A tyrosine on a helix, with leucine, threonine and serine side chains nearby, marks the site considered here on a macro domain-containing protein from bdelloid rotifers (Bdelloidea). The binder is a nanobody whose variable loops are CDR1, CDR2 and CDR3. All structures and binding outcomes are computational predictions, and none comes from an assay.

Target sequence: MSAITIVRPNNISIQFKFNNSSLVVTMKQGDLSKEECDAIVNPTNNNMKPDGGLDNILHSVGGSFYSAQVMIMTKRFEEYSCPTGQSRIFLNDADNKTPFIINTVGPIYSAAECQKSALQLTSCYYTSLSLANLYGLASIAYSAISCGQHAYPTEQAAKIAFESVQKYAFNVSDIRFVLFDQHIYDTFVNEWCKLANEK

Starting nanobody: QVQLVQSGGGLVQAGGSLRLSCAASVRSSTLLRMGWYRQAPGKQRELVADIFWDGVPLYADSGKGRFTISRDNAKNTVYLQMNRLKPEDTAVYYCHAEDVGGGFTDAWGQGTQVTVSS

Structure prediction before any mutation:
Amino acid sequence: MSAITIVRPNNISIQFKFNNSSLVVTMKQGDLSKEECDAIVNPTNNNMKPDGGLDNILHSVGGSFYSAQVMIMTKRFEEYSCPTGQSRIFLNDADNKTPFIINTVGPIYSAAECQKSALQLTSCYYTSLSLANLYGLASIAYSAISCGQHAYPTEQAAKIAFESVQKYAFNVSDIRFVLFDQHIYDTFVNEWCKLANEK
Amino acid sequence: QVQLVQSGGGLVQAGGSLRLSCAASVRSSTLLRMGWYRQAPGKQRELVADIFWDGVPLYADSGKGRFTISRDNAKNTVYLQMNRLKPEDTAVYYCHAEDVGGGFTDAWGQGTQVTVSS
């Protein structure tokens, strides 16, 4: 039996079941802001201020308490609030079905410093999963960190995600990638299918 | 494969200080984290301190407030300064590094004995 079982429950989702653990990773095409799980990961900039796109939507959905928590942290600890590659956890008072939002600061991709970009993106998964484990969370949902305006090459980002979730999930058993853009979704699925079959 | 070469350690009286060093065969800035674990006889290896690629330290409770981890990127070396040592700090200390650049591999140093006498 292979180490990873691939299941396709419908046309817009795929599951990767890691047979040596309780980990199931679901990739689906959709809107991360509507996901119902223990934590949603908001990819944001290093000052954690709303800057449009998904981040702006999550500030709207997360309500005034989430936004106030983020504002207090950035106002008091500006240079220490959240460096690139780090994560911070916040309560989501607007929705009891998704009690936490984890902000993570993904790298702006640099081909000249591609090793540093890879370390930073890996650290986003490590630190966000560490927070999820610390808080006893069973589920966590991601977008494709840094694959939008931060221009991380999607195939490389998908490989880092594949390796990181296996290594850092620990007690988190339900990891989701909710990917809005069709090209990003197809690339993640194709890359993970290749990597899973190599196992 | 990352090779880690440790130096420092030895015998010290309680209340004394030691500094451990660990030099990496690759640029330490390309590693996700480096740090120290320790293992006393009959016990499991336990984290003492880590330092992340961006300089953020992490300390276990056992040495918090007494131990300081730092890095010198020019020498590809991390240091653990241990102050106010206690007999319960007696253990073999292992340098550890995690590399994510070419794969997710861990590397371990050869170990160095720290003995704290009362």

Residues are numbered sequentially along each chain, not by an antibody convention. Each round alters the current lead, the best nanobody so far, beginning with a starting design that has no reliably modelled position on the target.

## Round 1: Phe104 to Asn

If we introduce Phe104 to Asn in CDR3, the prediction is looser binding. A smaller polar amide replaces an aromatic ring, but neither version docks reliably, so contacts cannot explain the loss. Phe104 stays.

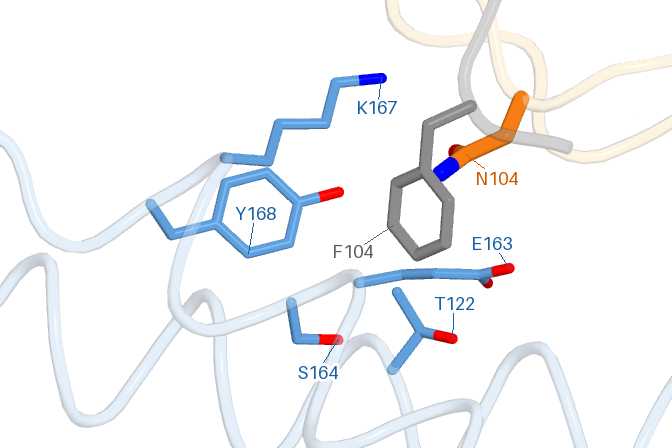
Phe104 to Asn near target Thr122, Glu163, Lys167 and Tyr168, with the old side chain gray, the new one orange and the target blue. Here and below, any dashes link polar atoms that lie close in one sampled model; the discussion ignores those that don't recur across predictions.

## Round 2: Val100 to Met

For this binder, Val100 to Met in CDR3 is predicted to hinder binding. Methionine is longer and more flexible than valine, and the complex remains too uncertain to interpret. Val100 stays.

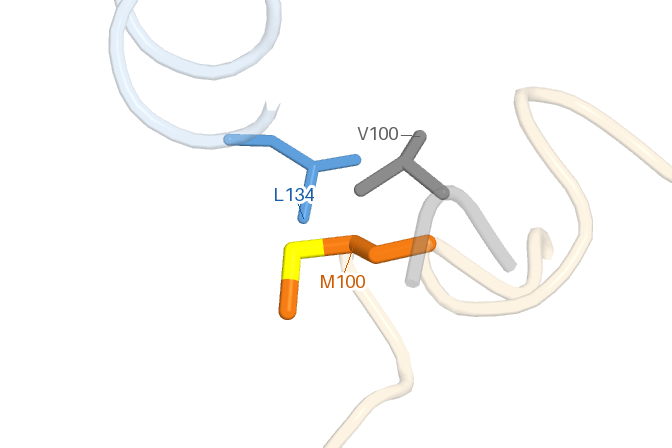
Val100 to Met near target Leu134, with the old binder laid onto the new pose.

## Round 3: Trp53 to Ser

Trp53 to Ser in CDR2 has a computed cost for complex formation. It removes a broad aromatic surface, although no dependable pose shows what that surface touches. Trp53 stays.

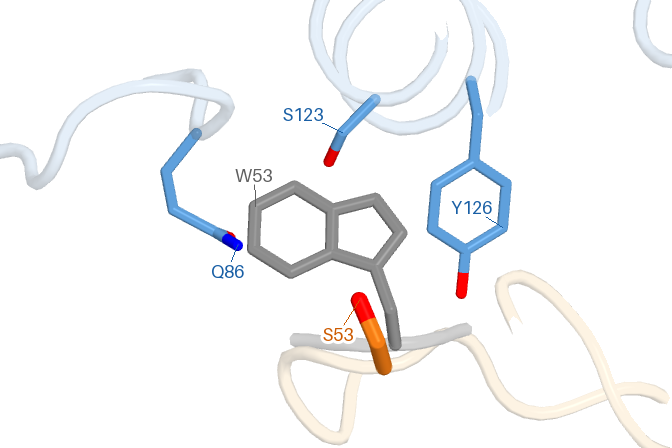
Trp53 to Ser near target Gln86, Ser123 and Tyr126, with the old binder laid onto the new pose.

## Round 4: Thr30 to Asn

The predicted binding call for Thr30 to Asn in CDR1 is essentially no change. Exchanging these small polar residues leaves the docking unresolved, and the current lead keeps Thr30.

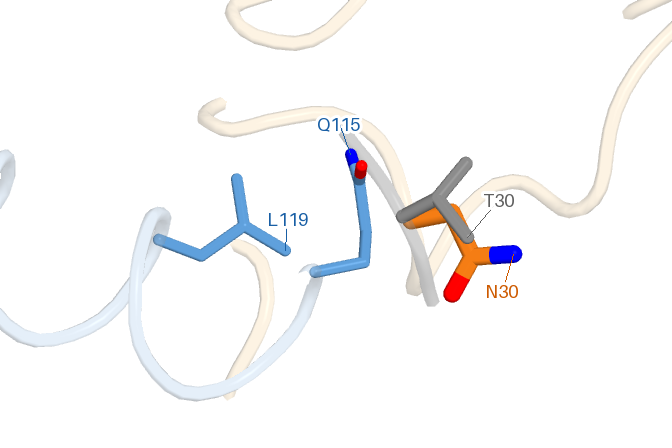
Thr30 to Asn near target Gln115 and Leu119.

## Round 5: Phe104 to Tyr

With Phe104 to Tyr, we expect looser binding. Again there is no trustworthy pose. Both replacements at this CDR3 position add polarity, which may indicate a preference for a nonpolar side chain. Phe104 stays.

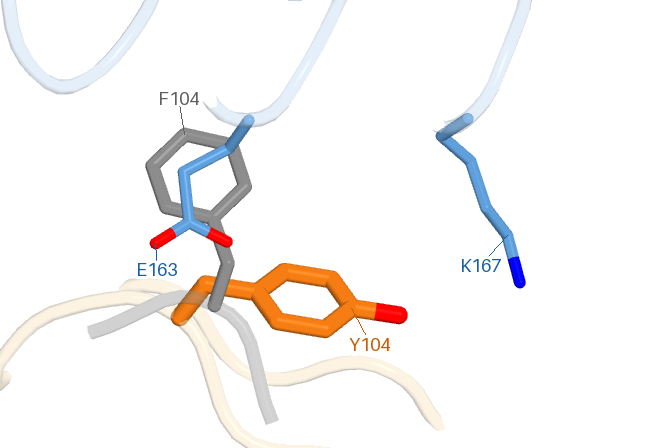
Phe104 to Tyr near target Glu163 and Lys167, with the old binder laid onto the new pose.

## Round 6: Val100 to Phe

Val100 to Phe hinders modelled binding. The placement is still uncertain, but together with the methionine result this suggests that hydrophobic bulk alone is insufficient here. Val100 stays.

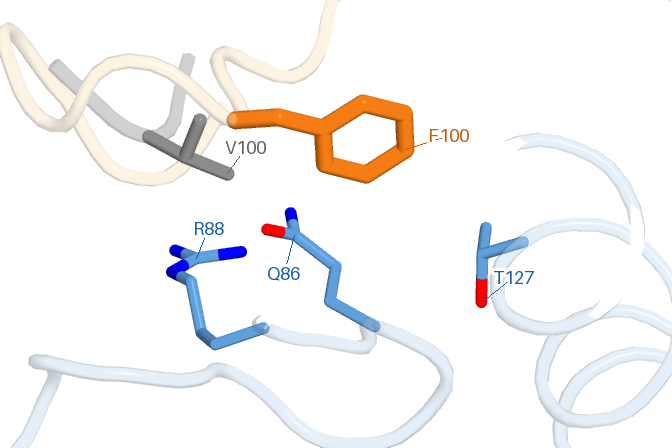
Val100 to Phe near target Gln86, Arg88 and Thr127, with the old binder laid onto the new pose.

## Round 7: Leu31 to Ile

Leu31 to Ile in CDR1 brings a predicted gain in complex formation. The nanobody now takes up a defined position, with Ile31 just grazing target Leu119. So light a contact hardly explains the gain; moving the side-chain branch nearer the backbone may instead help shape the loop. Ile31 enters the current lead.

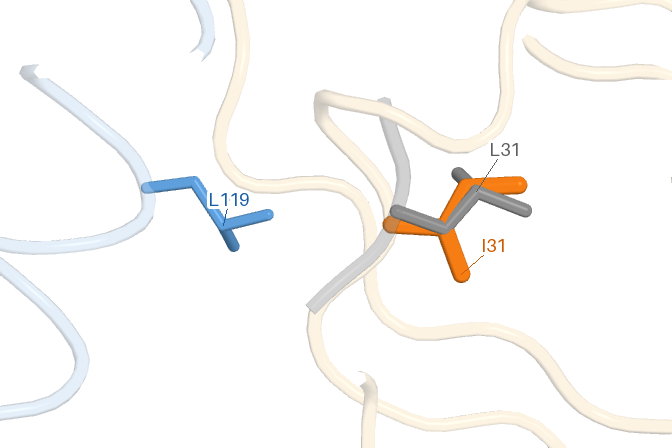
Leu31 to Ile beside target Leu119.

## Round 8: Val100 to Pro and Asp106 to Thr

The computed call for Val100 to Pro with Asp106 to Thr, both in CDR3, is a large loss. In the current lead, Val100 rests on target Leu119 and Thr122, and Asp106 forms a salt bridge with target Lys167. The variant no longer docks reliably. Proline constrains the backbone and threonine lacks the negative charge, so either could be responsible. Neither is kept.

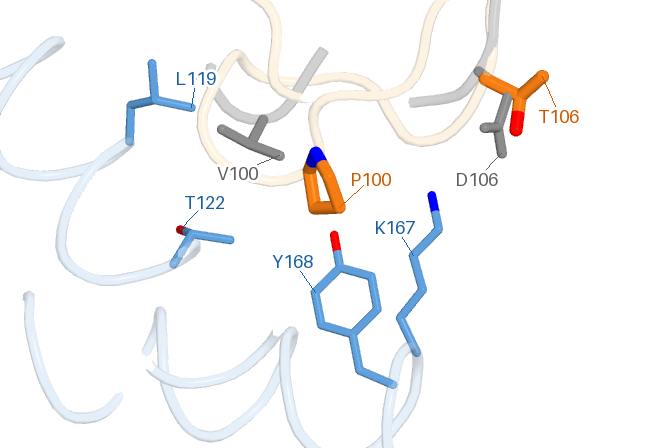
Val100 to Pro and Asp106 to Thr, laid onto the earlier pose near target Leu119, Thr122, Lys167 and Tyr168.

## Round 9: Phe52 to Leu

If we introduce Phe52 to Leu in CDR2, we see tighter modelled binding. Phe52 lies against target Tyr126 and Thr127, whereas Leu52 retains only Tyr126. Binder Trp53 gains packing on target Gln120, while binder Arg33 loses a hydrogen bond to Tyr126. The smaller side chain may let the loop settle more comfortably against the helix. Leu52 is carried forward.

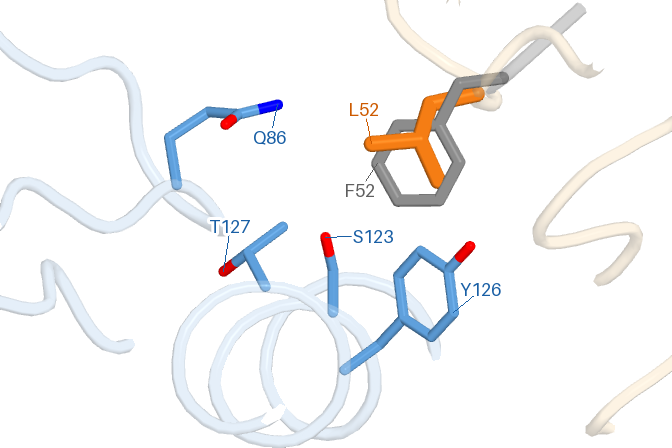
Phe52 to Leu near target Gln86, Ser123, Tyr126 and Thr127.

## Round 10: Trp53 to Phe

For this binder, Trp53 to Phe is expected to hinder binding. Both rings pack against target Leu119, Gln120 and Ser123, but only tryptophan hydrogen-bonds to Ser123. Phenylalanine has no ring NH to donate, which plausibly accounts for the loss in this setting. Trp53 stays.

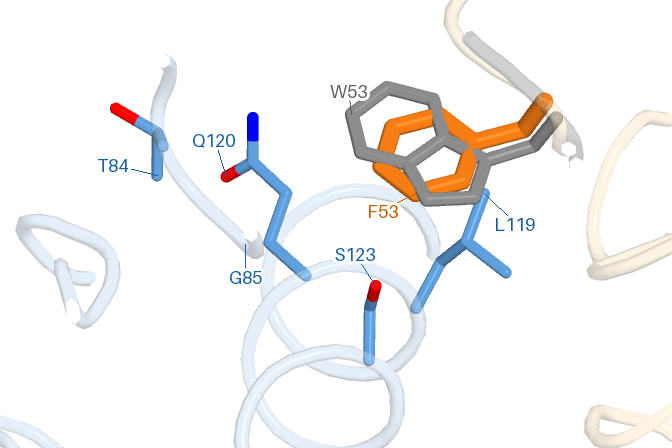
Trp53 to Phe near target Leu119, Gln120 and Ser123.

## Round 11: Arg33 to Tyr and Glu98 to Asp

Arg33 to Tyr in CDR1 with Glu98 to Asp in CDR3 causes a large predicted loss in complex formation. Arg33 lies against target Tyr126. Glu98 packs on target Lys167 and Tyr168, forming a salt bridge with the former and a hydrogen bond with the latter. The variant has no dependable pose. The shorter aspartate may fall short of these partners, or tyrosine may fit poorly at position 33; the effects cannot be separated. Both are discarded.

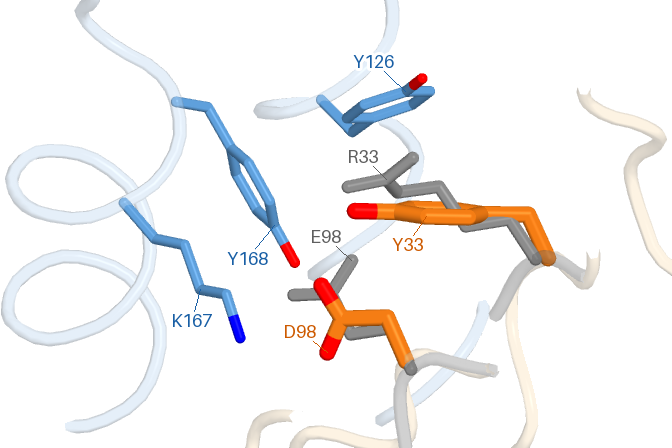
Arg33 to Tyr and Glu98 to Asp, laid onto the earlier pose near target Tyr126, Lys167 and Tyr168.

## Round 12: Trp53 to Ile

The predicted call for Trp53 to Ile is a large loss. Tryptophan covers target Leu119, Gln120 and Ser123 and hydrogen-bonds to the serine, whereas with isoleucine the docking becomes uncertain. Since phenylalanine preserves the packing, a flat ring appears to matter here. Trp53 stays.

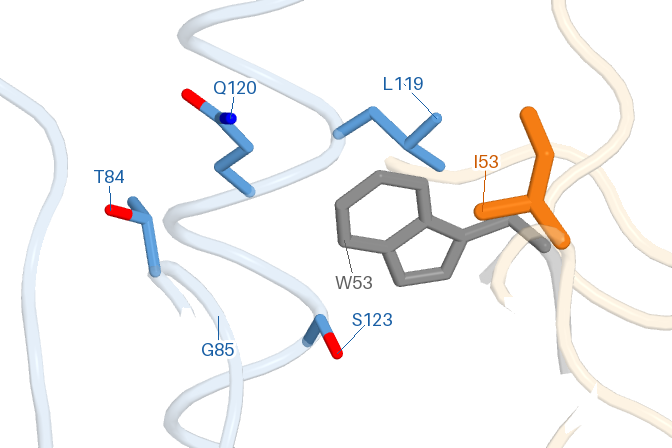
Trp53 to Ile, laid onto the earlier pose near target Leu119, Gln120 and Ser123.

## Round 13: Val100 to Ile

With Val100 to Ile, we expect tighter binding. In the current lead, valine packs only on target Thr122; isoleucine also reaches Ala118 and Leu119. Binder Leu32 gains contact with Thr122 as well. Isoleucine keeps valine's branch next to the backbone and adds one carbon, apparently filling this largely nonpolar patch better. Ile100 is carried forward.

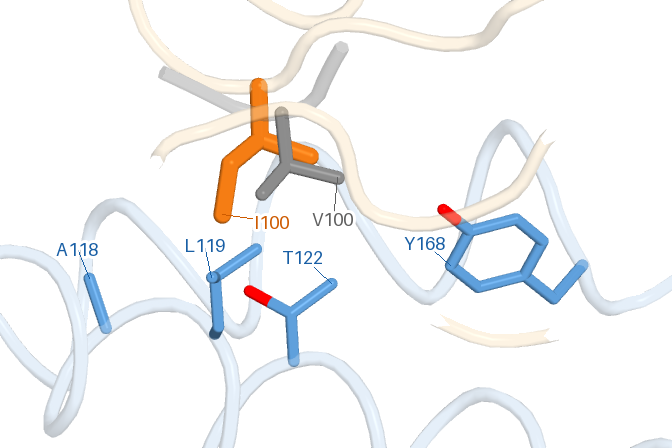
Val100 to Ile near target Ala118, Leu119, Thr122 and Tyr168.

## Round 14: Ile100 to Met

Ile100 to Met severely hinders computed binding. The isoleucine packing on target Ala118, Leu119 and Thr122 gives way to an unresolved complex. Methionine, like phenylalanine, lacks the branch shared by valine and isoleucine, suggesting that compact shape matters at this position. Ile100 stays.

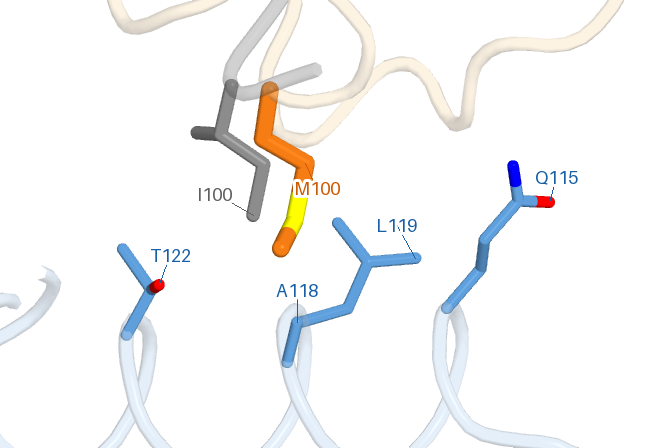
Ile100 to Met, laid onto the earlier pose near target Ala118, Leu119 and Thr122.

## Round 15: Gly103 to Leu

Gly103 to Leu in CDR3 carries a large predicted cost for complex formation. Glycine only brushes target Glu163, and leucine makes no consistent target contact, although binder Asp50 gains a hydrogen bond to target Tyr126. These changes do not explain so large a loss; the loop may need backbone angles that glycine adopts more readily. Gly103 stays.

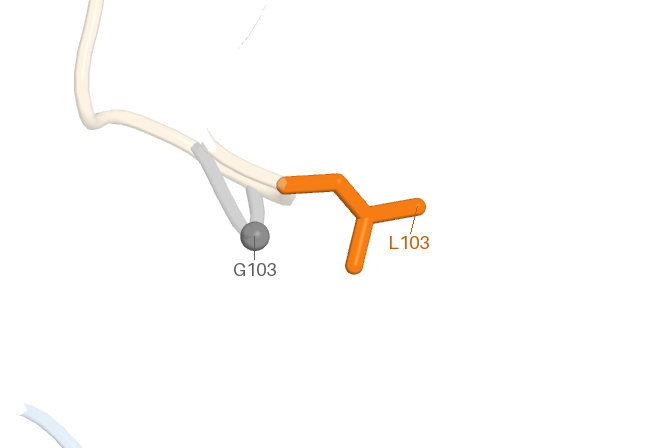
Gly103 to Leu, with no target residue close enough to be drawn.

## Round 16: Leu32 to Phe and Trp53 to Phe

The computed call for Leu32 to Phe in CDR1 with Trp53 to Phe in CDR2 is a gain. Leu32 packs on target Leu119, Thr122 and Ser123, and Phe32 extends this to the rings of Tyr126 and Tyr168. Phe53 keeps tryptophan's packing on target Leu119, Gln120 and Ser123. The current lead already lacks the Trp53 hydrogen bond seen in round 10, so phenylalanine may now cost less. The wider aromatic contact is a plausible source of the gain, but Phe32 is not tested alone. Both substitutions are kept.

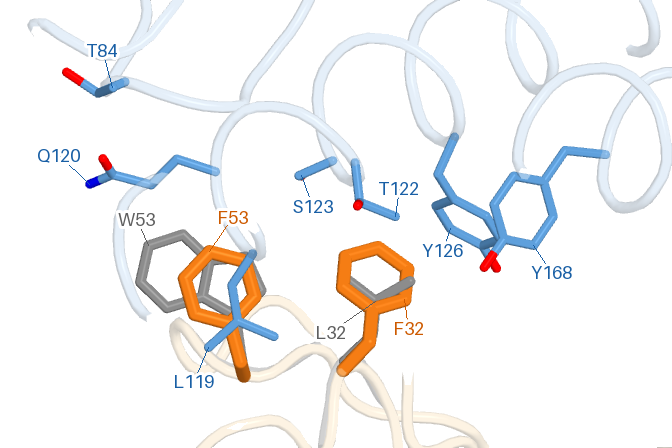
Leu32 to Phe and Trp53 to Phe near target Leu119, Gln120, Thr122, Ser123, Tyr126 and Tyr168.

## Preferences of the site

The best design overall carries Ile31, Phe32, Leu52, Phe53 and Ile100. It is predicted to bind far better than the starting nanobody, with a confidently modelled interface.

Final nanobody: QVQLVQSGGGLVQAGGSLRLSCAASVRSSTIFRMGWYRQAPGKQRELVADILFDGVPLYADSGKGRFTISRDNAKNTVYLQMNRLKPEDTAVYYCHAEDIGGGFTDAWGQGTQVTVSS

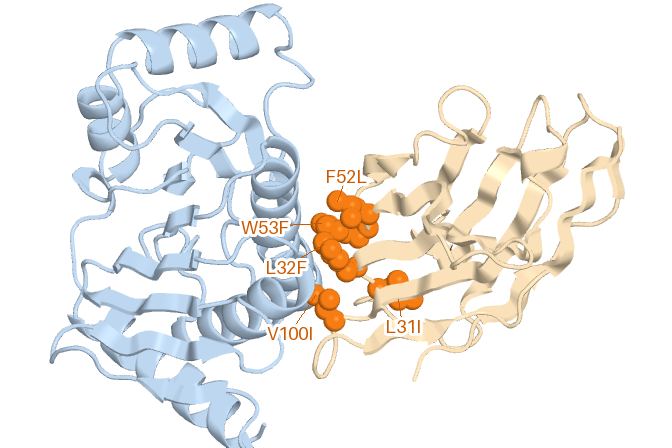
The whole final complex, with the target pale blue, the binder pale orange and side chains that differ from the start as orange spheres.

The predictions favor hydrophobic coverage of the target helix running from Ala118 to Tyr126. On the binder, this means compact, branched Ile100 over target Ala118, Leu119 and Thr122, an aromatic ring at position 53 over Leu119, Gln120 and Ser123, and Leu52 and Arg33 against Tyr126. Binder Phe32, favored together with Phe53, spans from this helix to target Tyr168, while binder Phe104 lies against target Thr122, Glu163 and Tyr168. Binder Ile31 seems to help indirectly.

Polar contacts border this core. Binder Glu98 and Asp106 both pair with target Lys167, and Glu98 also hydrogen-bonds to Tyr168, so these acids appear worth preserving, although each is changed only alongside another residue. Binder Ser29 and Asp54 hydrogen-bond to target Gln115 and Gln86, respectively, and binder Thr30 rests on Gln115.

In the binder, the predictions disfavor methionine or phenylalanine at position 100, serine or isoleucine at 53, asparagine or tyrosine at 104, and leucine in place of Gly103.